# A nanobody against the helix and strands of a MADS-box protein

The surface covered by this nanobody belongs to a seed-plant MADS-box domain-containing protein. It combines one face of a helix, where charged side chains flank hydrophobic ones, with the exposed edge of a neighbouring strand. All structures and binding outcomes described here came from computational prediction, not from measurement.

Target sequence: MGRGRVELKRIENKINRQVTFSKRRNGLLKKAYELSVLCDAEVALIIFSSRGKLYEFGSAGTTKTLERYQHCCYNAQDSNGALSETQSWYQEMSKLKAKFEALQRTQRSTSRL

Starting nanobody: QVQLQESGGGLVQAGSSLRLACAATGSISSIFTTGWYRQAPGKQRGMVAIIFFDGTTIYADSVKGRFTISRDNAKNTVYLQMNSLKPEDTATYYCHALGMGRYPGGGRVELYWGQGTQVTVSS

Backbone model:
């Protein structure tokens, strides 16, 4: 125990905020990877920065894990039998998936060889 | 693009030591995790040891106390020191790395594998 008490406040300096974001993002990636390796967990981590940059990691591929999430949510809603509610939920999840995949293609189309 | 090249494998007797090396080339500044996995015939590939950018390490239970992972940043090389080798350590050992692939839209973690190096431990 070498630290004093820590309060979480938004960092106002933009450069310090960017440095902190990168360090914390790498820490989250480390924990996500540890969880997938040590516990055989399927993990997807999706981060949009305040500047709109997308950072992602998927232990089994982010798209696959999002599809699994969508199916879990759809089955939970199905208990009511309401077709309009089920269609609305599915449509919203499909929009999010399409947006995520479009951002992935933009990242891939600009990648180096 | 990152290329990983393993070396240091071979045939040794039980109780012996080996040191594996994984040299990284290419866009190596993006790498934040390097590790060793192994695969014996008919088995799934399993984690052996991982070293993170901050120097912390994790090990499989089966190798704790016998294996040590370390990093030489000047040579861009990660080592696996394997002591007190047992026949059950016989496997192909693969170097594995995670790197942040940077793009104008952000970044994606990219996964890299070496071609593998054989370690055979005879009784």

Residues are numbered sequentially along each chain, not by an antibody scheme. In the starting model, CDR1, CDR2 and nearby framework residues covered the target helix from N26 to L38, while CDR3 made backbone hydrogen bonds with the target strand at L54 and E56. A script chose the swaps, and each trial was compared with the best design up to that point, the parent sequence.

## Trial 1: M100W/L111H

The CDR3 swaps M100W/L111H gave a better predicted binder. Methionine had lain against target R25 and Y55, and the broader tryptophan ring also reached L29, spanning helix and strand. H111 hydrogen-bonded to the backbone of target G58, where leucine had made no lasting contact. Either gain may have offset the backbone bonds lost at binder P104 and G105. Both swaps were carried forward.

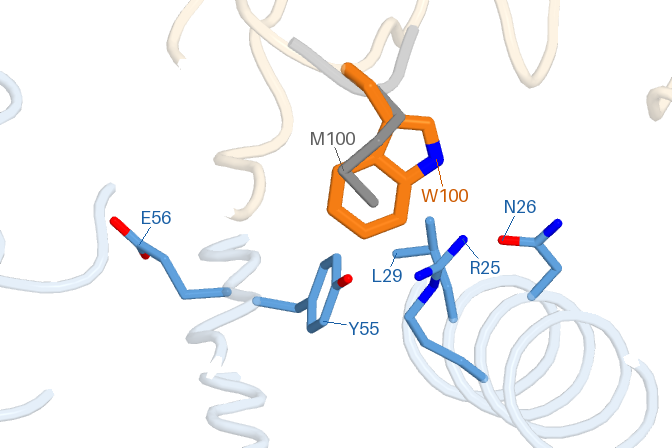
M100W near target R25, L29 and Y55, with the old side chain gray, the new one orange and target residues blue. The close-ups each come from a single predicted structure, whose polar contacts are dashed; the description keeps to bonds found in a majority of the models.

## Trial 2: F52L/G106W

With F52L in CDR2 and G106W in CDR3, predicted binding was far weaker. F52 had rested on target K30, Y33 and E34, whereas G106 only grazed L54 and Y55. The variant could not be placed reliably, so lost aromatic surface and added bulk beside the strand both remain possible causes.

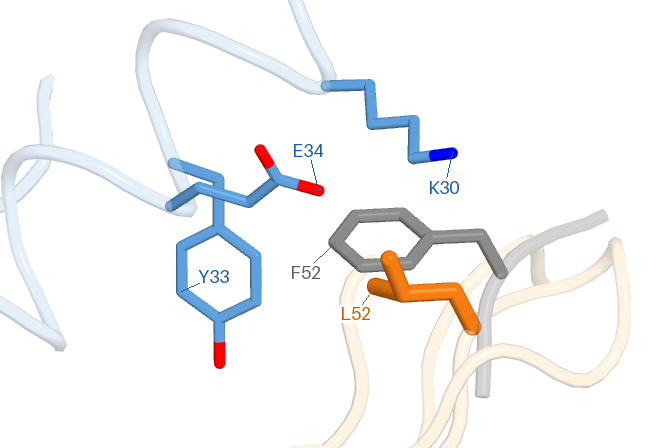
F52L beside target K30, Y33 and E34.

## Trial 3: F52E/I58E

F52E/I58E was predicted to be severely damaging, and no dependable pose emerged. Both CDR2 residues had packed against target E34, with I58 also covering L38. Carboxylates there would plausibly be repelled by E34 and make poor partners for the hydrophobic side chains around it.

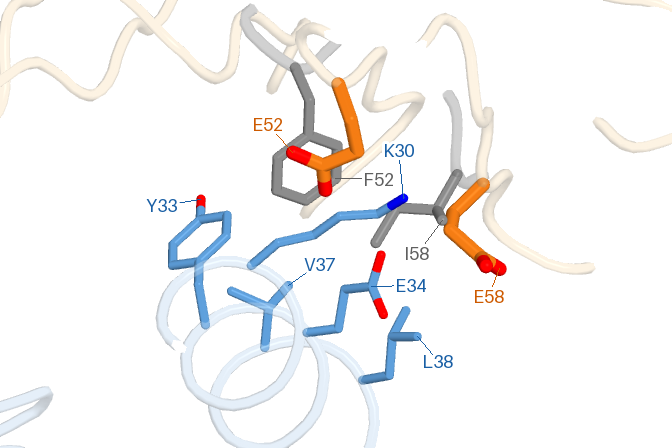
F52E and I58E with target K30, Y33, E34, V37 and L38.

## Trial 4: W100L/G105E

Predicted affinity was lower for W100L/G105E. Leucine merely brushed target R25, giving up the tryptophan's packing on R25, L29 and Y55. E105, like the glycine before it, hardly met target K53 and L54 and formed no salt bridge. The missing ring seems the likelier cause, although it was not tested alone.

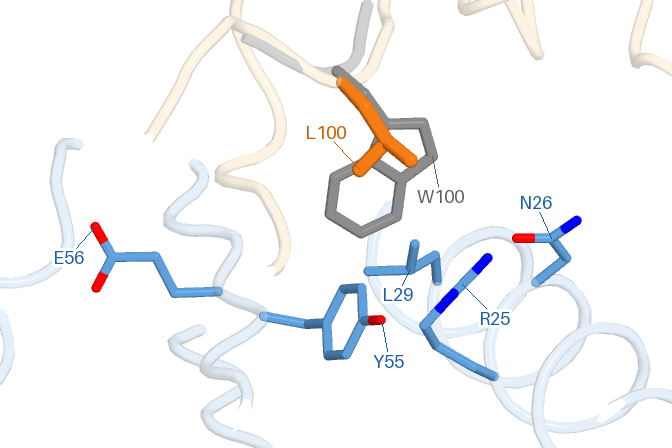
W100L among target R25, N26, L29, Y55 and E56.

## Trial 5: F53W/D54S/T56Y/R108S

F53W/D54S/T56Y/R108S was far inferior by the score. In the parent sequence, F53 was only marginally in touch with target N26, but D54 formed a salt bridge and T56 a hydrogen bond with target K30. Binder R108 paired with target E56. Removing both salt bridges may have been costly, though no trustworthy pose was available to show it.

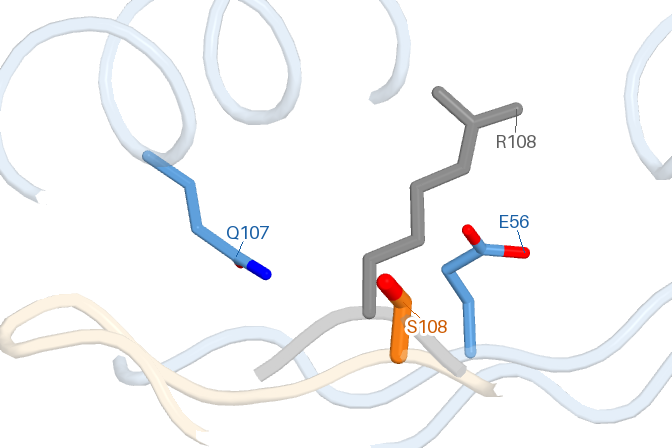
R108S near target E56 and Q107.

## Trial 6: T56L/G106S

T56L/G106S made a much poorer predicted binder, with an uncertain binding mode. Leucine cannot replace the threonine's hydrogen bond to target K30, which suggests one explanation. The glycine at 106 had little contact with the target, but serine might have altered the loop's conformation.

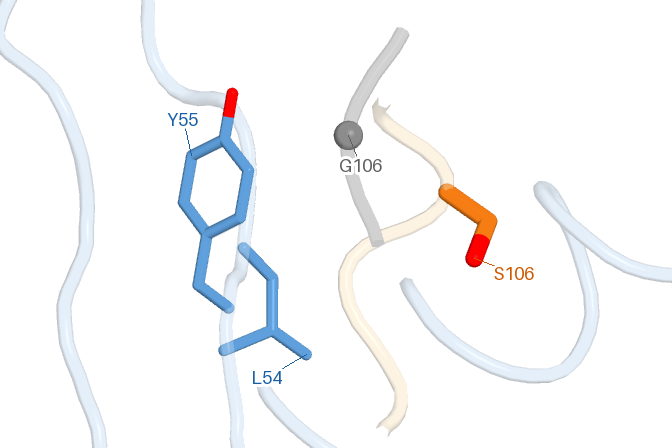
G106S beside target L54 and Y55.

## Trial 7: F32G/V109L

Predicted binding weakened with F32G/V109L, and the pose was unreliable. F32 in CDR1 had covered target N26, L29 and K30, and glycine has no side chain to do so. V109 had sat against target L29 and F57 while its backbone bonded to E56, a spot that leucine may have overcrowded.

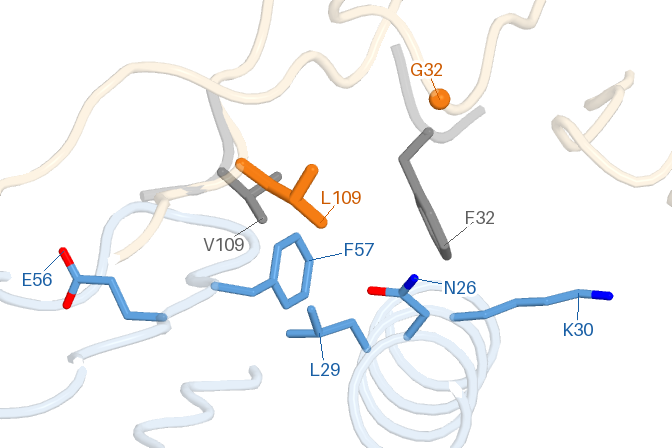
V109L and F32G with target N26, L29, K30, E56 and F57.

## Trial 8: F32Q/G106Q/G107A

F32Q/G106Q/G107A proved superior by the score. Glutamine at 32 gave up the phenylalanine's contact with target K30, but still packed against N26 and L29 and added a hydrogen bond to N26, so this site did not require a ring.

In CDR3, Q106 settled against target L54, and A107 added contact with Y55 while keeping its backbone bonds to L54 and E56. Binder G105 regained its backbone bond to target L54. Replacing the glycines may also have steadied the loop. All three swaps entered the parent sequence.

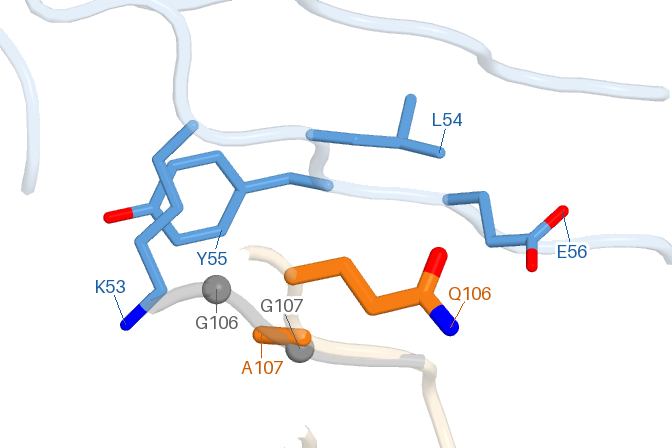
G107A and G106Q along target K53, L54, Y55 and E56.

## Trial 9: F52L/D54L/Q106G

Predicted affinity fell sharply with F52L/D54L/Q106G. The swaps removed the ring lying on the target helix, the charge paired with target K30 and the side chain resting on target L54. The model found no convincing pose, and any of these losses could have contributed.

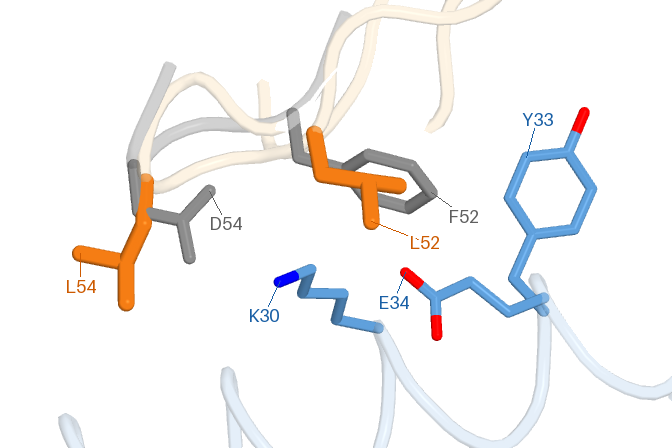
F52L and D54L near target K30, Y33 and E34, with the variant laid onto the earlier design's pose.

## Trial 10: D54T/I58N

The CDR2 pair D54T/I58N was predicted to be highly damaging and left the pose unresolved. Threonine lacks the charge with which D54 bound target K30, and polar asparagine is probably a poor substitute for isoleucine against target L38.

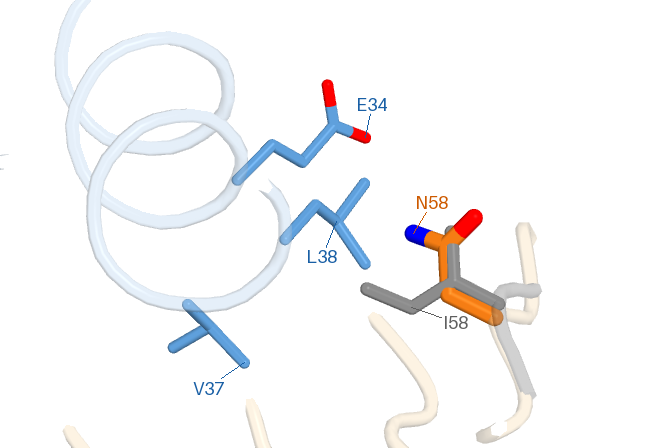
I58N beside target E34, V37 and L38.

## Trial 11: I50F/F53S/T56F/W100N

I50F/F53S/T56F/W100N was a far poorer predicted binder. I50 had fitted against target Y33 and V37, where phenylalanine may be too large, while F53 had no persistent contact. The other swaps removed the hydroxyl bonded to target K30 and the tryptophan, which by now also hydrogen-bonded to target N26. Without a credible pose, the effects could not be separated.

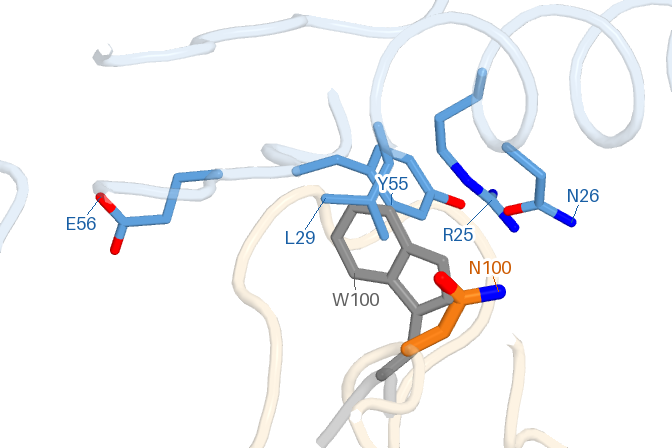
W100N near target R25, N26, L29, Y55 and E56, with the variant laid onto the earlier design's pose.

## Trial 12: T33A/V109A

T33A in CDR1 with V109A in CDR3 gave stronger predicted binding. Both alanines preserved the earlier contacts: binder A33 with target Y33, and A109 with target L29, F57 and the E56 backbone. Binder H96 gained packing on target Y33, and L98 on target L29 and F57. Smaller side chains may have let these neighbours approach more closely. Both alanines were retained.

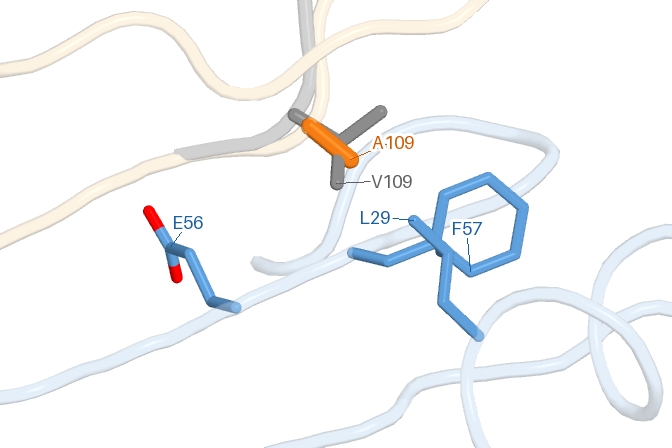
V109A with target L29, E56 and F57.

## Trial 13: F53H/T56D

F53H/T56D was predicted to be tolerated, leaving the score about level. Neither residue at binder position 53 held a steady contact. D56 replaced the threonine's hydrogen bond to target K30 with packing and a salt bridge, but the pair brought no net gain and was not adopted.

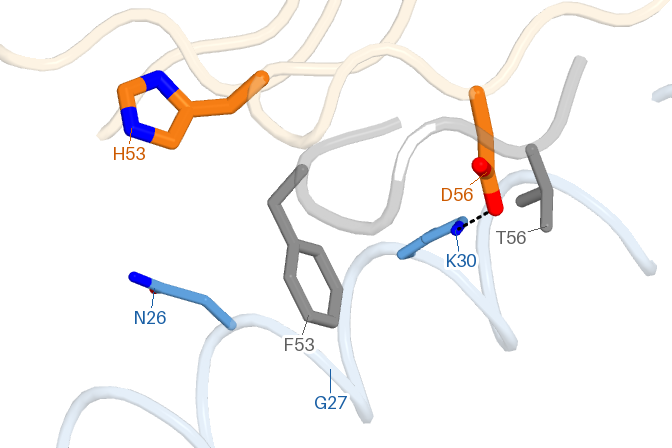
T56D and F53H near target N26, G27 and K30.

## Trial 14: I58V/R108G

I58V/R108G was inferior by the score. Valine still reached target L38, whereas glycine lost the arginine's packing and salt bridge with target E56. Binder G105 and Q106 also let go of target L54, suggesting that a more flexible CDR3 held the strand less well.

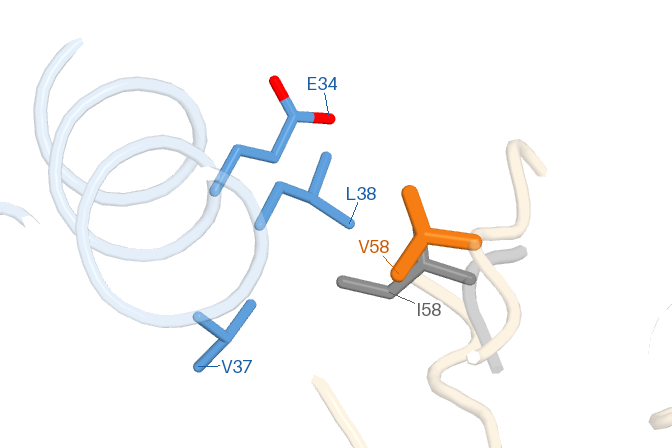
I58V beside target E34, V37 and L38.

## Trial 15: A33G/F53G/A107V/R108E

Predicted binding was much weaker with A33G/F53G/A107V/R108E. Binder G33 lost hold of target Y33, position 53 remained out of contact, and V107 kept the alanine's interactions with the strand. E108 put a negative charge against target E56, probably turning attraction into repulsion, and the bond from binder G105 to target L54 disappeared.

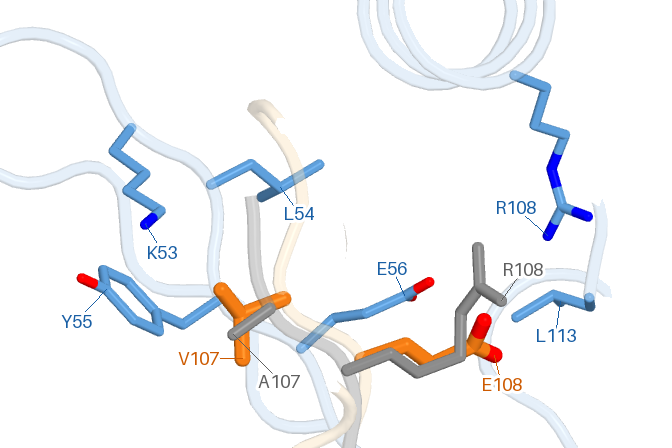
A107V and R108E with the target's K53, L54, Y55, E56, R108 and L113, with the old binder laid onto the new pose.

## Trial 16: F52Y/I58W/W100M/R108K

F52Y/I58W/W100M/R108K lowered predicted affinity greatly. Y52 gained a hydrogen bond to target E34 but left Y33, while W58 still met L38. M100 kept only target L29, and K108 touched target E56 without a salt bridge. Binder Q32 also lost its contacts, so these chemically conservative-looking swaps seem to have loosened several parts of the interface together.

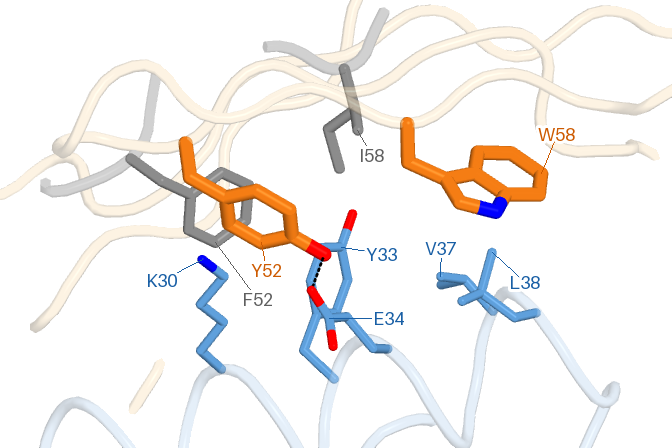
F52Y and I58W with target K30, Y33, E34, V37 and L38.

## Trial 17: F52K/H96L/A107F

F52K/H96L/A107F scored as far inferior to the parent sequence. K52 formed a salt bridge with target E34, but came close to the like-charged K31 and abandoned the ring's packing. Binder D54 and T56 both lost their bonds to target K30, which may have mattered most. L96 stayed against target Y33 without the histidine's hydrogen bond, and F107 made the same contacts as alanine.

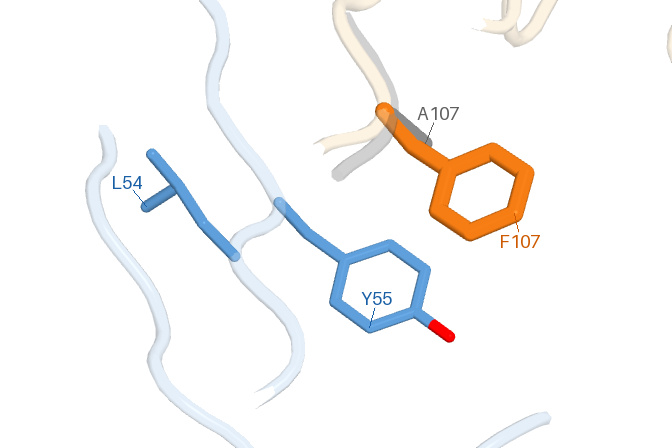
A107F beside target L54 and Y55.

## Trial 18: T56D/H96N/G101T/R108T

T56D/H96N/G101T/R108T was predicted to be advantageous. D56 traded the threonine's hydrogen bond for a salt bridge, joining D54 around target K30. T108 kept the packing on target E56 and made a hydrogen bond in place of the salt bridge, so a positive charge was not essential there.

N96 largely withdrew from target Y33, while binder H111 gained contact with it. Position 101 had no stable contact before or after. Since T56D had also appeared in a neutral trial, the contacts do not identify a decisive swap. All four were kept.

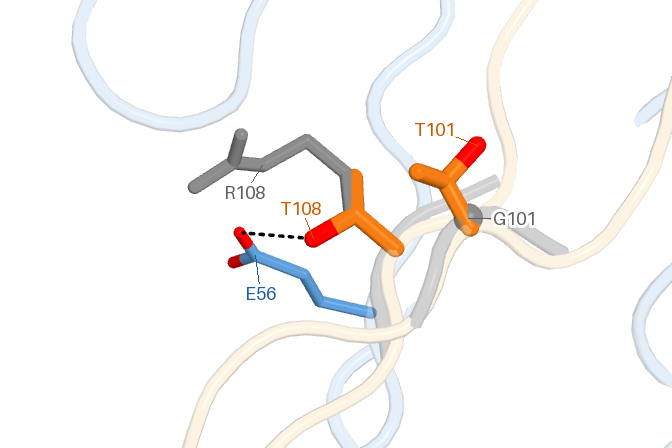
R108T and G101T, shown with target E56.

## The final design

The design from trial 18 was the best overall, a far better predicted binder than the start, with a confidently modelled interface. It carried F32Q/T33A/T56D/H96N/M100W/G101T/G106Q/G107A/R108T/V109A/L111H.

Final nanobody: QVQLQESGGGLVQAGSSLRLACAATGSISSIQATGWYRQAPGKQRGMVAIIFFDGDTIYADSVKGRFTISRDNAKNTVYLQMNSLKPEDTATYYCNALGWTRYPGQATAEHYWGQGTQVTVSS

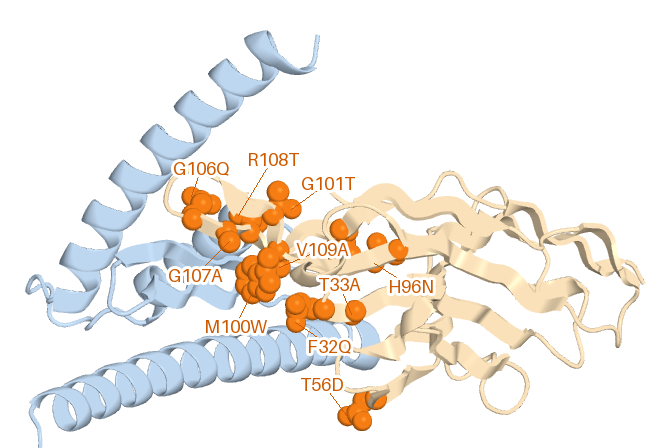
The whole final complex, with the target pale blue, the binder pale orange and side chains that differ from the start as orange spheres.

## What this target wants

Every trial combined swaps, so preferences at single positions are inferences. On the helix, the predictions favor hydrophobic cover for target Y33, V37 and L38 from binder I50, F52 and I58, with Y37 hydrogen-bonding to target Y33. Every variant that replaced F52 fared much worse. Target K30 is best met by aspartate at binder 54 and aspartate or threonine at 56, and target N26 by a polar partner such as Q32.

Between helix and strand, the predictions favor tryptophan at binder 100, spanning target R25, L29 and Y55, with L98 against target L29, Y33 and F57 and small alanines at 33 and 109. Along the strand, they favor backbone pairing with target L54 and E56 through binder 105, 107 and 109. Glutamine at 106, alanine at 107 and threonine or arginine at 108 suit that arrangement.

The models argue against acidic residues facing target E34 or E56, bulky hydrophobic residues in place of the partners of target K30, and glycine where a side chain already packs against the target.